The surface that the binder covered lay mainly along two helices of the target, a Citromicrobium protein containing a C-terminal domain of the chromosomal replication initiator DnaA. It combined aromatic and small nonpolar side chains with a scattering of polar and charged ones.

The target sequence was: MNAVAPVLIGPQVDQSDPPAETAEAIAFVDFALSYVMQETRVSRTEMESRRRTPHLVNARAMFVWLVKHLRPGISYPAIGRWIGDRDHKGLINLQTRAAHLRASDPEFKRASDAFVQACRCAMEVPYACD

The starting design, an 80-residue minibinder, was: MSREKFKEILRKFAELAKKRGPESAIAALRILNKFKDEIDEATDDELEEIKEKLEQYLDKAAAAFKFYLMQRRKRKAQRQ

Structure prediction before any mutation:
């Protein structure tokens, strides 16, 4: 009965006292998700849902792209756990969709660029992003 | 940090909360970036007060502040 972790939607149990690098990655992913939800007006529940309306798919695409662009070492399974345990191919499709949207949708490009720029300014004193 | 600078930082967050924009998390991060030198020298009590004010004023800015504190922690660990 108590062998299954209930409704853990993100890194909750192992995150109370993680190593510094893991804690930084979790804080980054949480911030990226928070930004996307605010920017697109999509709730956490909607991000995690299985609905595939274009608005929701575009929000998920932005989230996946931001994480992979700024922290490429975070695995697709780890990213997927933040938005409802999507499979690897679904996440790669979202990454591809985001690349297309950045080329074709000026608001999508502006919003994603704004997050990248703000995060780079907060990182190492000299800009350290590749 | 000086009491005047600390009050200035808190005032800017209060001003941001009054305008309430969809980009408040990034705007909060930009304020933190602007005062990086002062915040790097902030005491734990000052950081906790900033955190409390952000949670009071801007529900989404807390994530930005937590991210910023992790970057501050990394920078300090690398300066040895």
């Amino acid at each position: 009965m108590n062998a299954v972790a209930p409704v853990l939607i993100g890194p909750q149990v192992d995150q109370s006292d993680p190593p510094a690098e893991t804690a930084e990655a979790i804080a980054f992913v949480d911030f990226a998700l928070s930004y996307v939800m605010q920017e697109t007006r999509v709730s956490r529940t909607e991000m995690e849902s299985r609905r595939r309306t274009p608005h929701l798919v575009n929000a998920r695409a932005m989230f996946v792209w931001l994480v992979k662009h700024l922290r490429p070492g975070i695995s697709y399974p780890a990213i997927g756990r933040w938005i409802g345990d999507r499979d690897h191919k679904g996440l790669i499709n979202l990454q591809t969709r985001a690349a297309h949207l950045r080329a074709s949708d000026p608001e999508f490009k502006r919003a994603s660029d704004a997050f990248v720029q703000a995060c780079r300014c907060a990182m190492e004193v000299p800009y350290a992003c590749d | 940090m000086s009491r005047e600078k600390f009050k200035e930082i808190l005032r800017k967050f209060a001003e941001l909360a009054k305008k309430r924009g969809p980009e408040s998390a990034i705007a909060a991060l930009r304020i933190l970036n602007k005062f990086k030198d002062e915040i790097d020298e902030a005491t734990d009590d000052e950081l906790e007060e900033i955190k409390e004010k952000l949670e009071q004023y801007l529900d989404k800015a807390a994530a930005a502040f937590k991210f910023y504190l992790m970057q501050r922690r990394k920078r300090k660990a690398q300066r040895q």

The binder met this surface with its second and fourth helices and the loop leading into the second. All structures and changes in binding described here were computed, and none was measured. Each variant was made from the current lead, initially the starting design, and compared with it.

The binder with E23Q+I26P was predicted to be a much weaker hit than the current lead, and it could not be placed reliably on the target. Binder Glu23, in the loop, had formed a salt bridge with target Arg110 while lying near the like-charged Glu39. Binder Ile26, in the second helix, had rested against target Tyr35, Ala114, Phe115 and Ala118. The pair removed both a charge and a branched hydrophobic side chain, and either loss could have mattered.

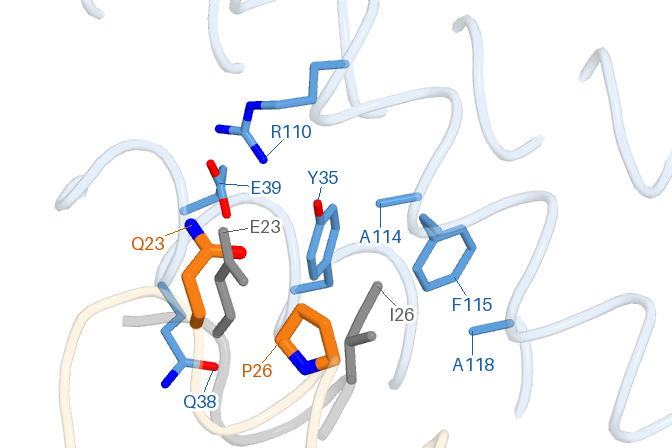
I26P and E23Q laid onto the earlier pose, with old side chains in gray, new ones in orange and target residues, including Tyr35, Arg110 and Phe115, in blue. The close-ups each come from a single predicted structure, whose polar contacts are dashed; the text goes by what most predictions agree on, which may be fewer bonds.

I26P+N33A was likely a major setback for binding, again with no dependable model of the complex. Farther along the second helix, binder Asn33 had hydrogen bonded to the backbone of target Ala118 and Ala122 and touched Cys121 and Ala122. An alanine side chain cannot make such bonds, but the shared proline was an equally plausible cause.

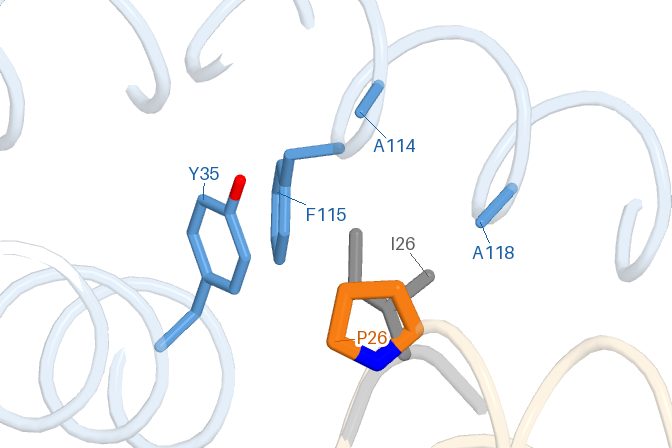
I26P laid onto the earlier pose beside target Tyr35, Ala114, Phe115 and Ala118.

The binder bearing I26P alone underperformed the current lead by a wide margin in the prediction, and its placement remained uncertain. This replacement was therefore sufficient to account for both earlier results. Proline probably could not fill the hydrophobic patch as isoleucine had, and its lack of a backbone amide hydrogen may also have disturbed the helix.

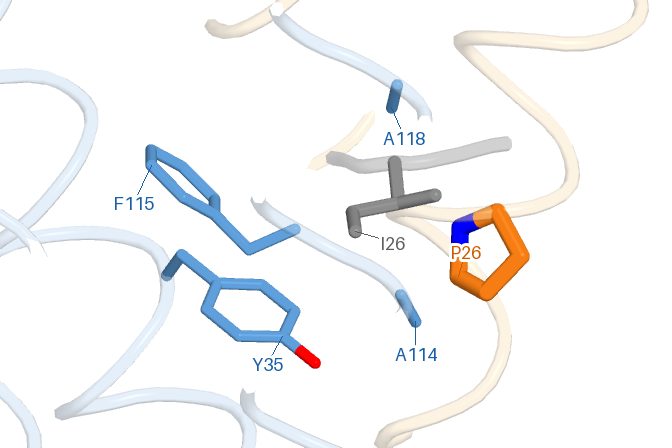
I26P superimposed on the earlier pose, with target Tyr35, Ala114, Phe115 and Ala118.

As a variant of the current lead, R30M+K60N was predicted to be a far weaker binder, with no convincing docked arrangement. Binder Arg30, in the second helix, had only grazed target Ala114 and Gln117, while Lys60, in the fourth, had leaned on target Gln38. Both replacements removed a positive charge, but these modest contacts did not explain so large a decline.

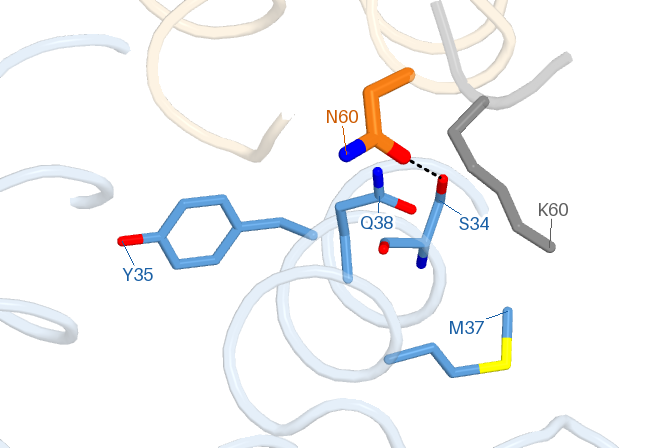
K60N with target Ser34, Tyr35, Met37 and Gln38.

In silico, the affinity of the A25Q+A63I variant declined sharply, and no clear binding mode emerged. Binder Ala25, in the second helix, had made a backbone hydrogen bond to target Gln38, and Ala63, in the fourth, had sat against target Phe31. Alanine allows helices to approach closely, so either larger side chain may have crowded the interface.

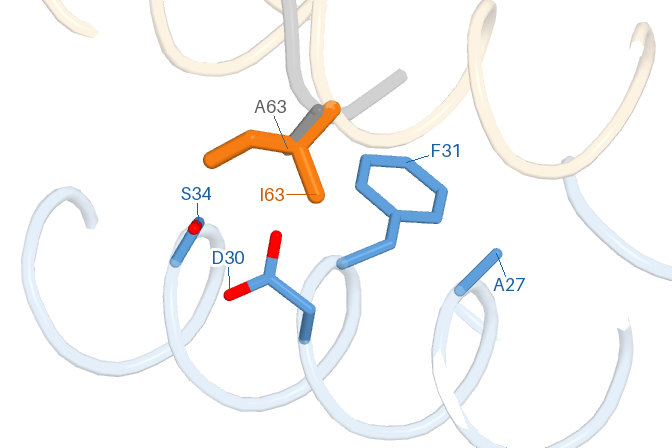
A63I laid onto the earlier pose near target Ala27, Asp30, Phe31 and Ser34.

When S24A+K36A was put into the binder, predicted affinity fell steeply and the model lost any well-defined position on the target. Near opposite ends of the second helix, binder Ser24 had hydrogen bonded to target Gln38 and binder Lys36 to the backbone of target Cys121. Losing both polar side chains may have loosened the helix, although their contributions could not be separated.

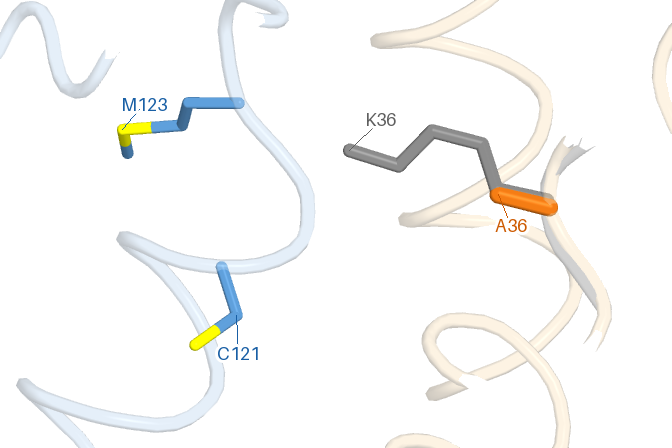
K36A placed on the earlier pose beside target Cys121 and Met123.

The binder with G21S+A64L was computed to be a much weaker hit, and how it would dock was unresolved. Binder Gly21, in the loop, had made a backbone hydrogen bond to target Gln38, and Ala64, in the fourth helix, had contacted target Phe31. Serine may have resisted a loop conformation open to glycine, or leucine may have been too bulky beside the aromatic ring.

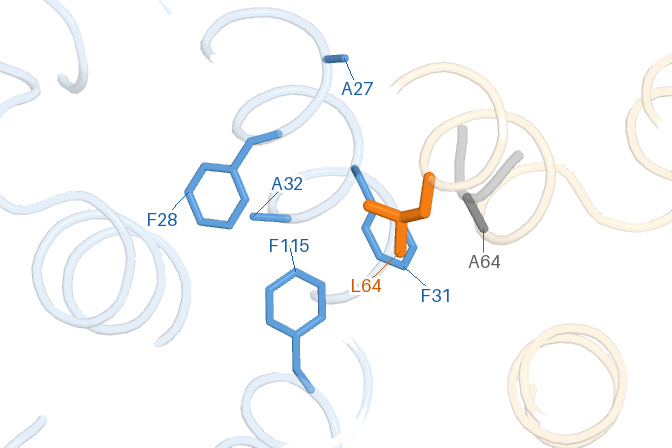
A64L laid onto the earlier pose near target Phe28, Phe31 and Phe115.

A25G+D37R was likely an improvement in binding, and this variant became the current lead. Binder residue 25 lost its backbone hydrogen bond to target Gln38, and the new glycine only brushed Phe31 and Gln38. Binder Asp37, in the second helix, had had no lasting target contact, whereas arginine reached target Pro126. That added contact, or a positive charge near the target's acidic tail, may have helped, but neither replacement was tested alone.

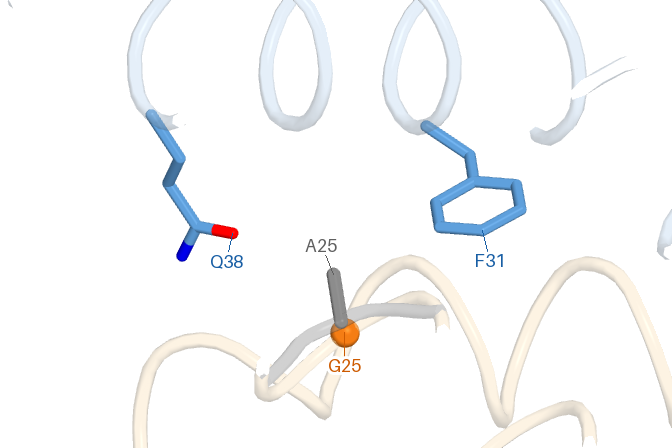
A25G with target Phe31 and Gln38.

The binder bearing R20G+N33A fell far short of the new lead in the prediction and gave no trustworthy complex. Binder Arg20, in the loop, had not consistently touched the target, while Asn33 had bonded to the backbone of target Ala118 and Ala122. The loss of those bonds was one possible cause, and extra loop flexibility from glycine was another.

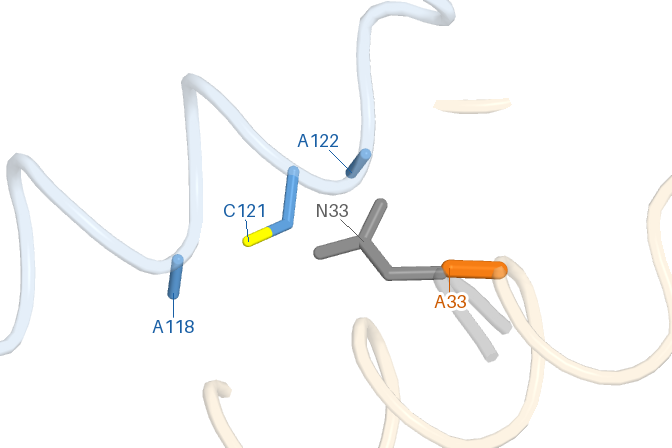
N33A with target Ala118, Cys121 and Ala122.

As a variant of the current lead, E23L+K66R was expected to bind far more weakly, and its orientation on the target was uncertain. In this lead, binder Glu23 made only a glancing contact with target Gln38, and Lys66, in the fourth helix, lay against target Ala27. Leucine made a loop position hydrophobic, and arginine kept the positive charge in a broader group. The old contacts offered little explanation for the size of the loss.

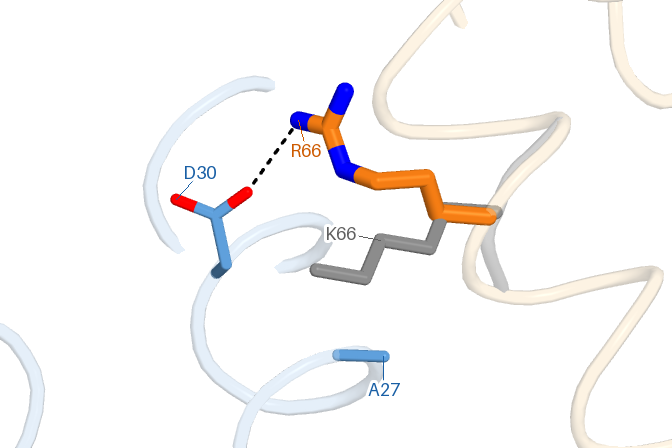
K66R beside target Ala27 and Asp30.

In silico, the affinity of the A63P variant improved over the current lead, and the replacement was carried forward. Binder Pro63 kept the contact that alanine had made with target Phe31 and added one with Ser34. Proline often destabilizes a helix, but here its compact ring apparently supplied useful packing. Isoleucine had fared poorly at this position, although only in company with A25Q.

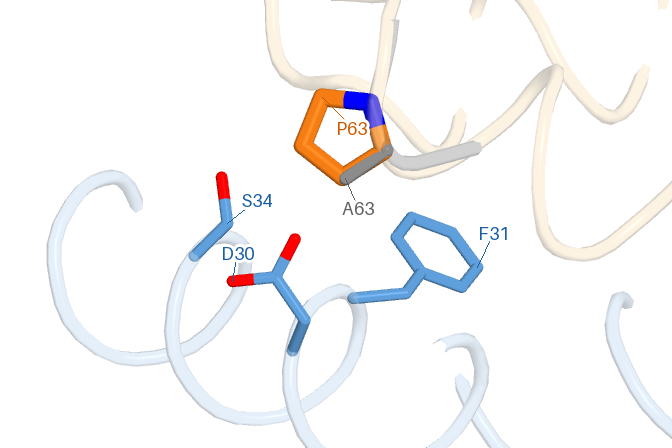
A63P with target Asp30, Phe31 and Ser34.

When F67L was put into the binder, predicted affinity dropped greatly, leaving no reliable bound structure. Binder Phe67, in the fourth helix, had nestled among target Phe28, Phe31, Cys119 and Met123. Leucine is also hydrophobic, so this single replacement suggested that the site needed the size or flat aromatic face of phenylalanine as well.

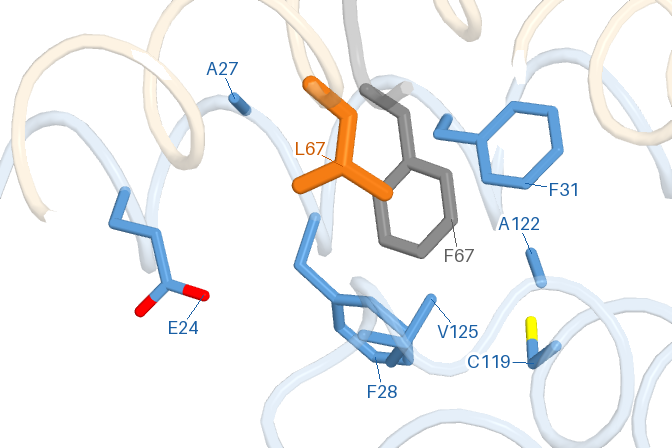
F67L among target Phe28, Phe31, Cys119 and neighboring residues.

The binder with E23Q+R30M was predicted to be a much weaker hit than the current lead, with no settled placement. Binder Glu23 had only just reached target Gln38, and Arg30 had skimmed target Ala114. Such light contacts did not account for the result. Both replacements removed a charge and both had appeared in earlier unfavorable pairs, but neither was isolated.

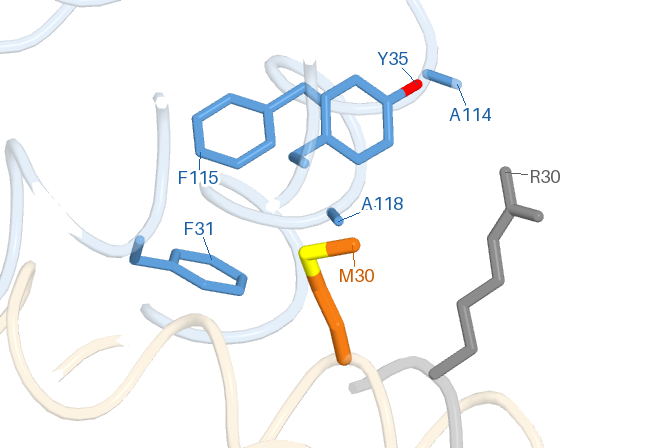
R30M near target Tyr35, Ala114, Phe115 and Ala118.

K60D+Q71L was likely a gain in affinity, and both replacements joined the current lead. Binder Lys60 had by then been only loosely touching target Ser34 and Gln38, whereas Asp60 packed against Gln38 and made a backbone hydrogen bond to it. In the same helix, Leu71 gave up the hydrogen bond from glutamine to target Glu24 but packed against that residue, Ala122 and Met123, a largely nonpolar setting that plausibly suited it.

Contacts also shifted elsewhere. Binder Leu29 reached target Ala122, Phe67 reached target Glu24, and Lys36 gained a salt bridge with target Glu124. Binder Asn33 lost its bonds to the backbone of target Ala118 and Ala122 and its packing on Cys121. The benefit could not be assigned to either replacement alone.

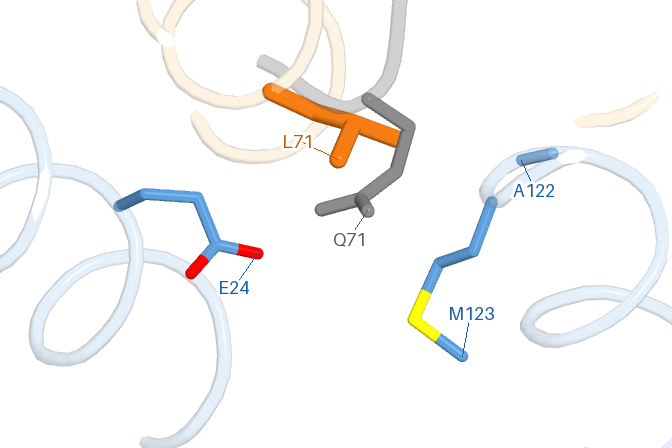
Q71L with target Glu24, Ala122 and Met123.

The binder bearing R72N underperformed the current lead in the prediction. Binder Arg72, in the fourth helix, had formed a salt bridge with target Glu124, and the shorter, neutral asparagine held no stable target contact. Binder Arg73 and Arg75 gained hydrogen bonds to the backbone of target Pro18 and Ala122, respectively, but these apparently did not make up for the lost charge pair.

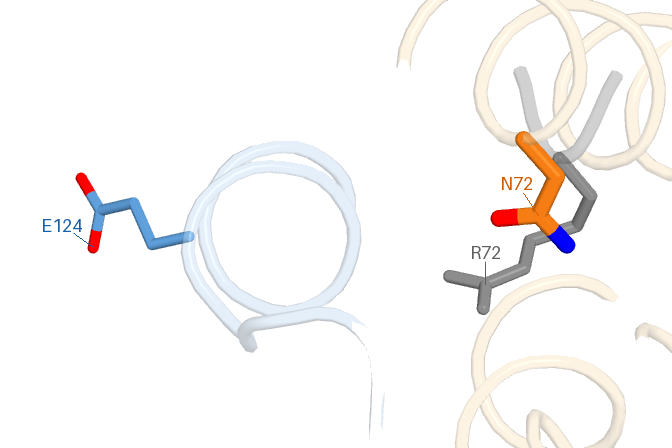
R72N beside target Glu124.

As a variant of the current lead, N33A+Q78A was predicted to be a weaker binder. Binder Ala33 still touched target Ala122 but lacked the hydrogen bond that Asn33 now made to the backbone of target Cys121. Binder residue 78, late in the fourth helix, had no persistent target contact before or after. Binder Arg72 also lost its salt bridge with target Glu124 and Arg75 its bond to the backbone of target Met123, while Arg73 gained one to that of target Pro18. The net loss of polar contacts probably contributed, though Q78A could have acted indirectly.

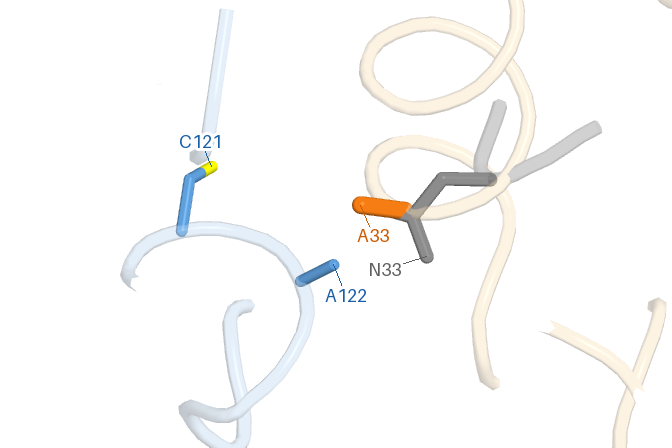
N33A with target Cys121 and Ala122.

The best design overall carried A25G+D37R+K60D+A63P+Q71L. It was predicted to bind far better than the starting design, with a confidently modelled interface.

Its sequence was: MSREKFKEILRKFAELAKKRGPESGIAALRILNKFKREIDEATDDELEEIKEKLEQYLDDAAPAFKFYLMLRRKRKAQRQ

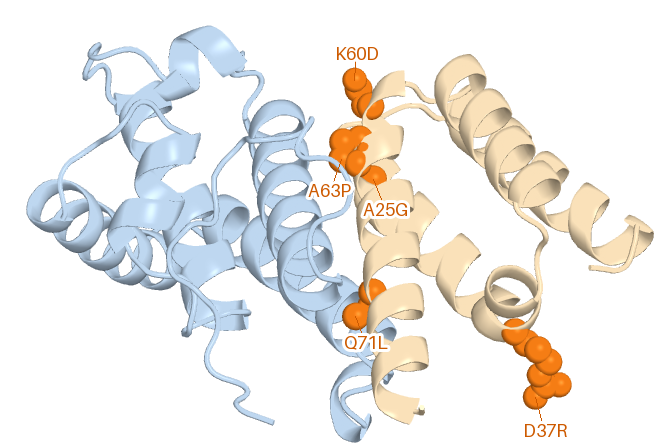
The whole final complex, with the target in pale blue, the binder in pale orange and side chains that differ from the start as orange spheres.

Taken together, the predictions favored a hydrophobic center built on binder Ile26, against target Tyr35, Ala114, Phe115 and Ala118, and binder Phe67, against target Phe28 and Phe31. Proline at 26 and leucine at 67 were each very costly alone. Around target Phe31, the favored design used Leu29 and the compact Pro63 and Ala64, with Gly25 nearby. Bulkier residues at binder positions 25, 63 and 64 appeared unfavorable, though only in pairs. Binder Leu71 covered target Ala122 and Met123, and Asp60 met target Gln38.

At the rim, the predictions favored long, positive side chains facing the target's glutamates. Binder Lys36, Arg72 and Arg75 paired with target Glu124, and binder Lys74 with target Glu24, with the direct evidence coming from Arg72. They also leaned toward keeping binder Asn33 to bond with the target backbone, and Glu23 and Arg30, which in the final model engaged target Arg110 and Gln117, respectively. Every variant that replaced one of those three was predicted to bind more weakly, although each carried a second replacement.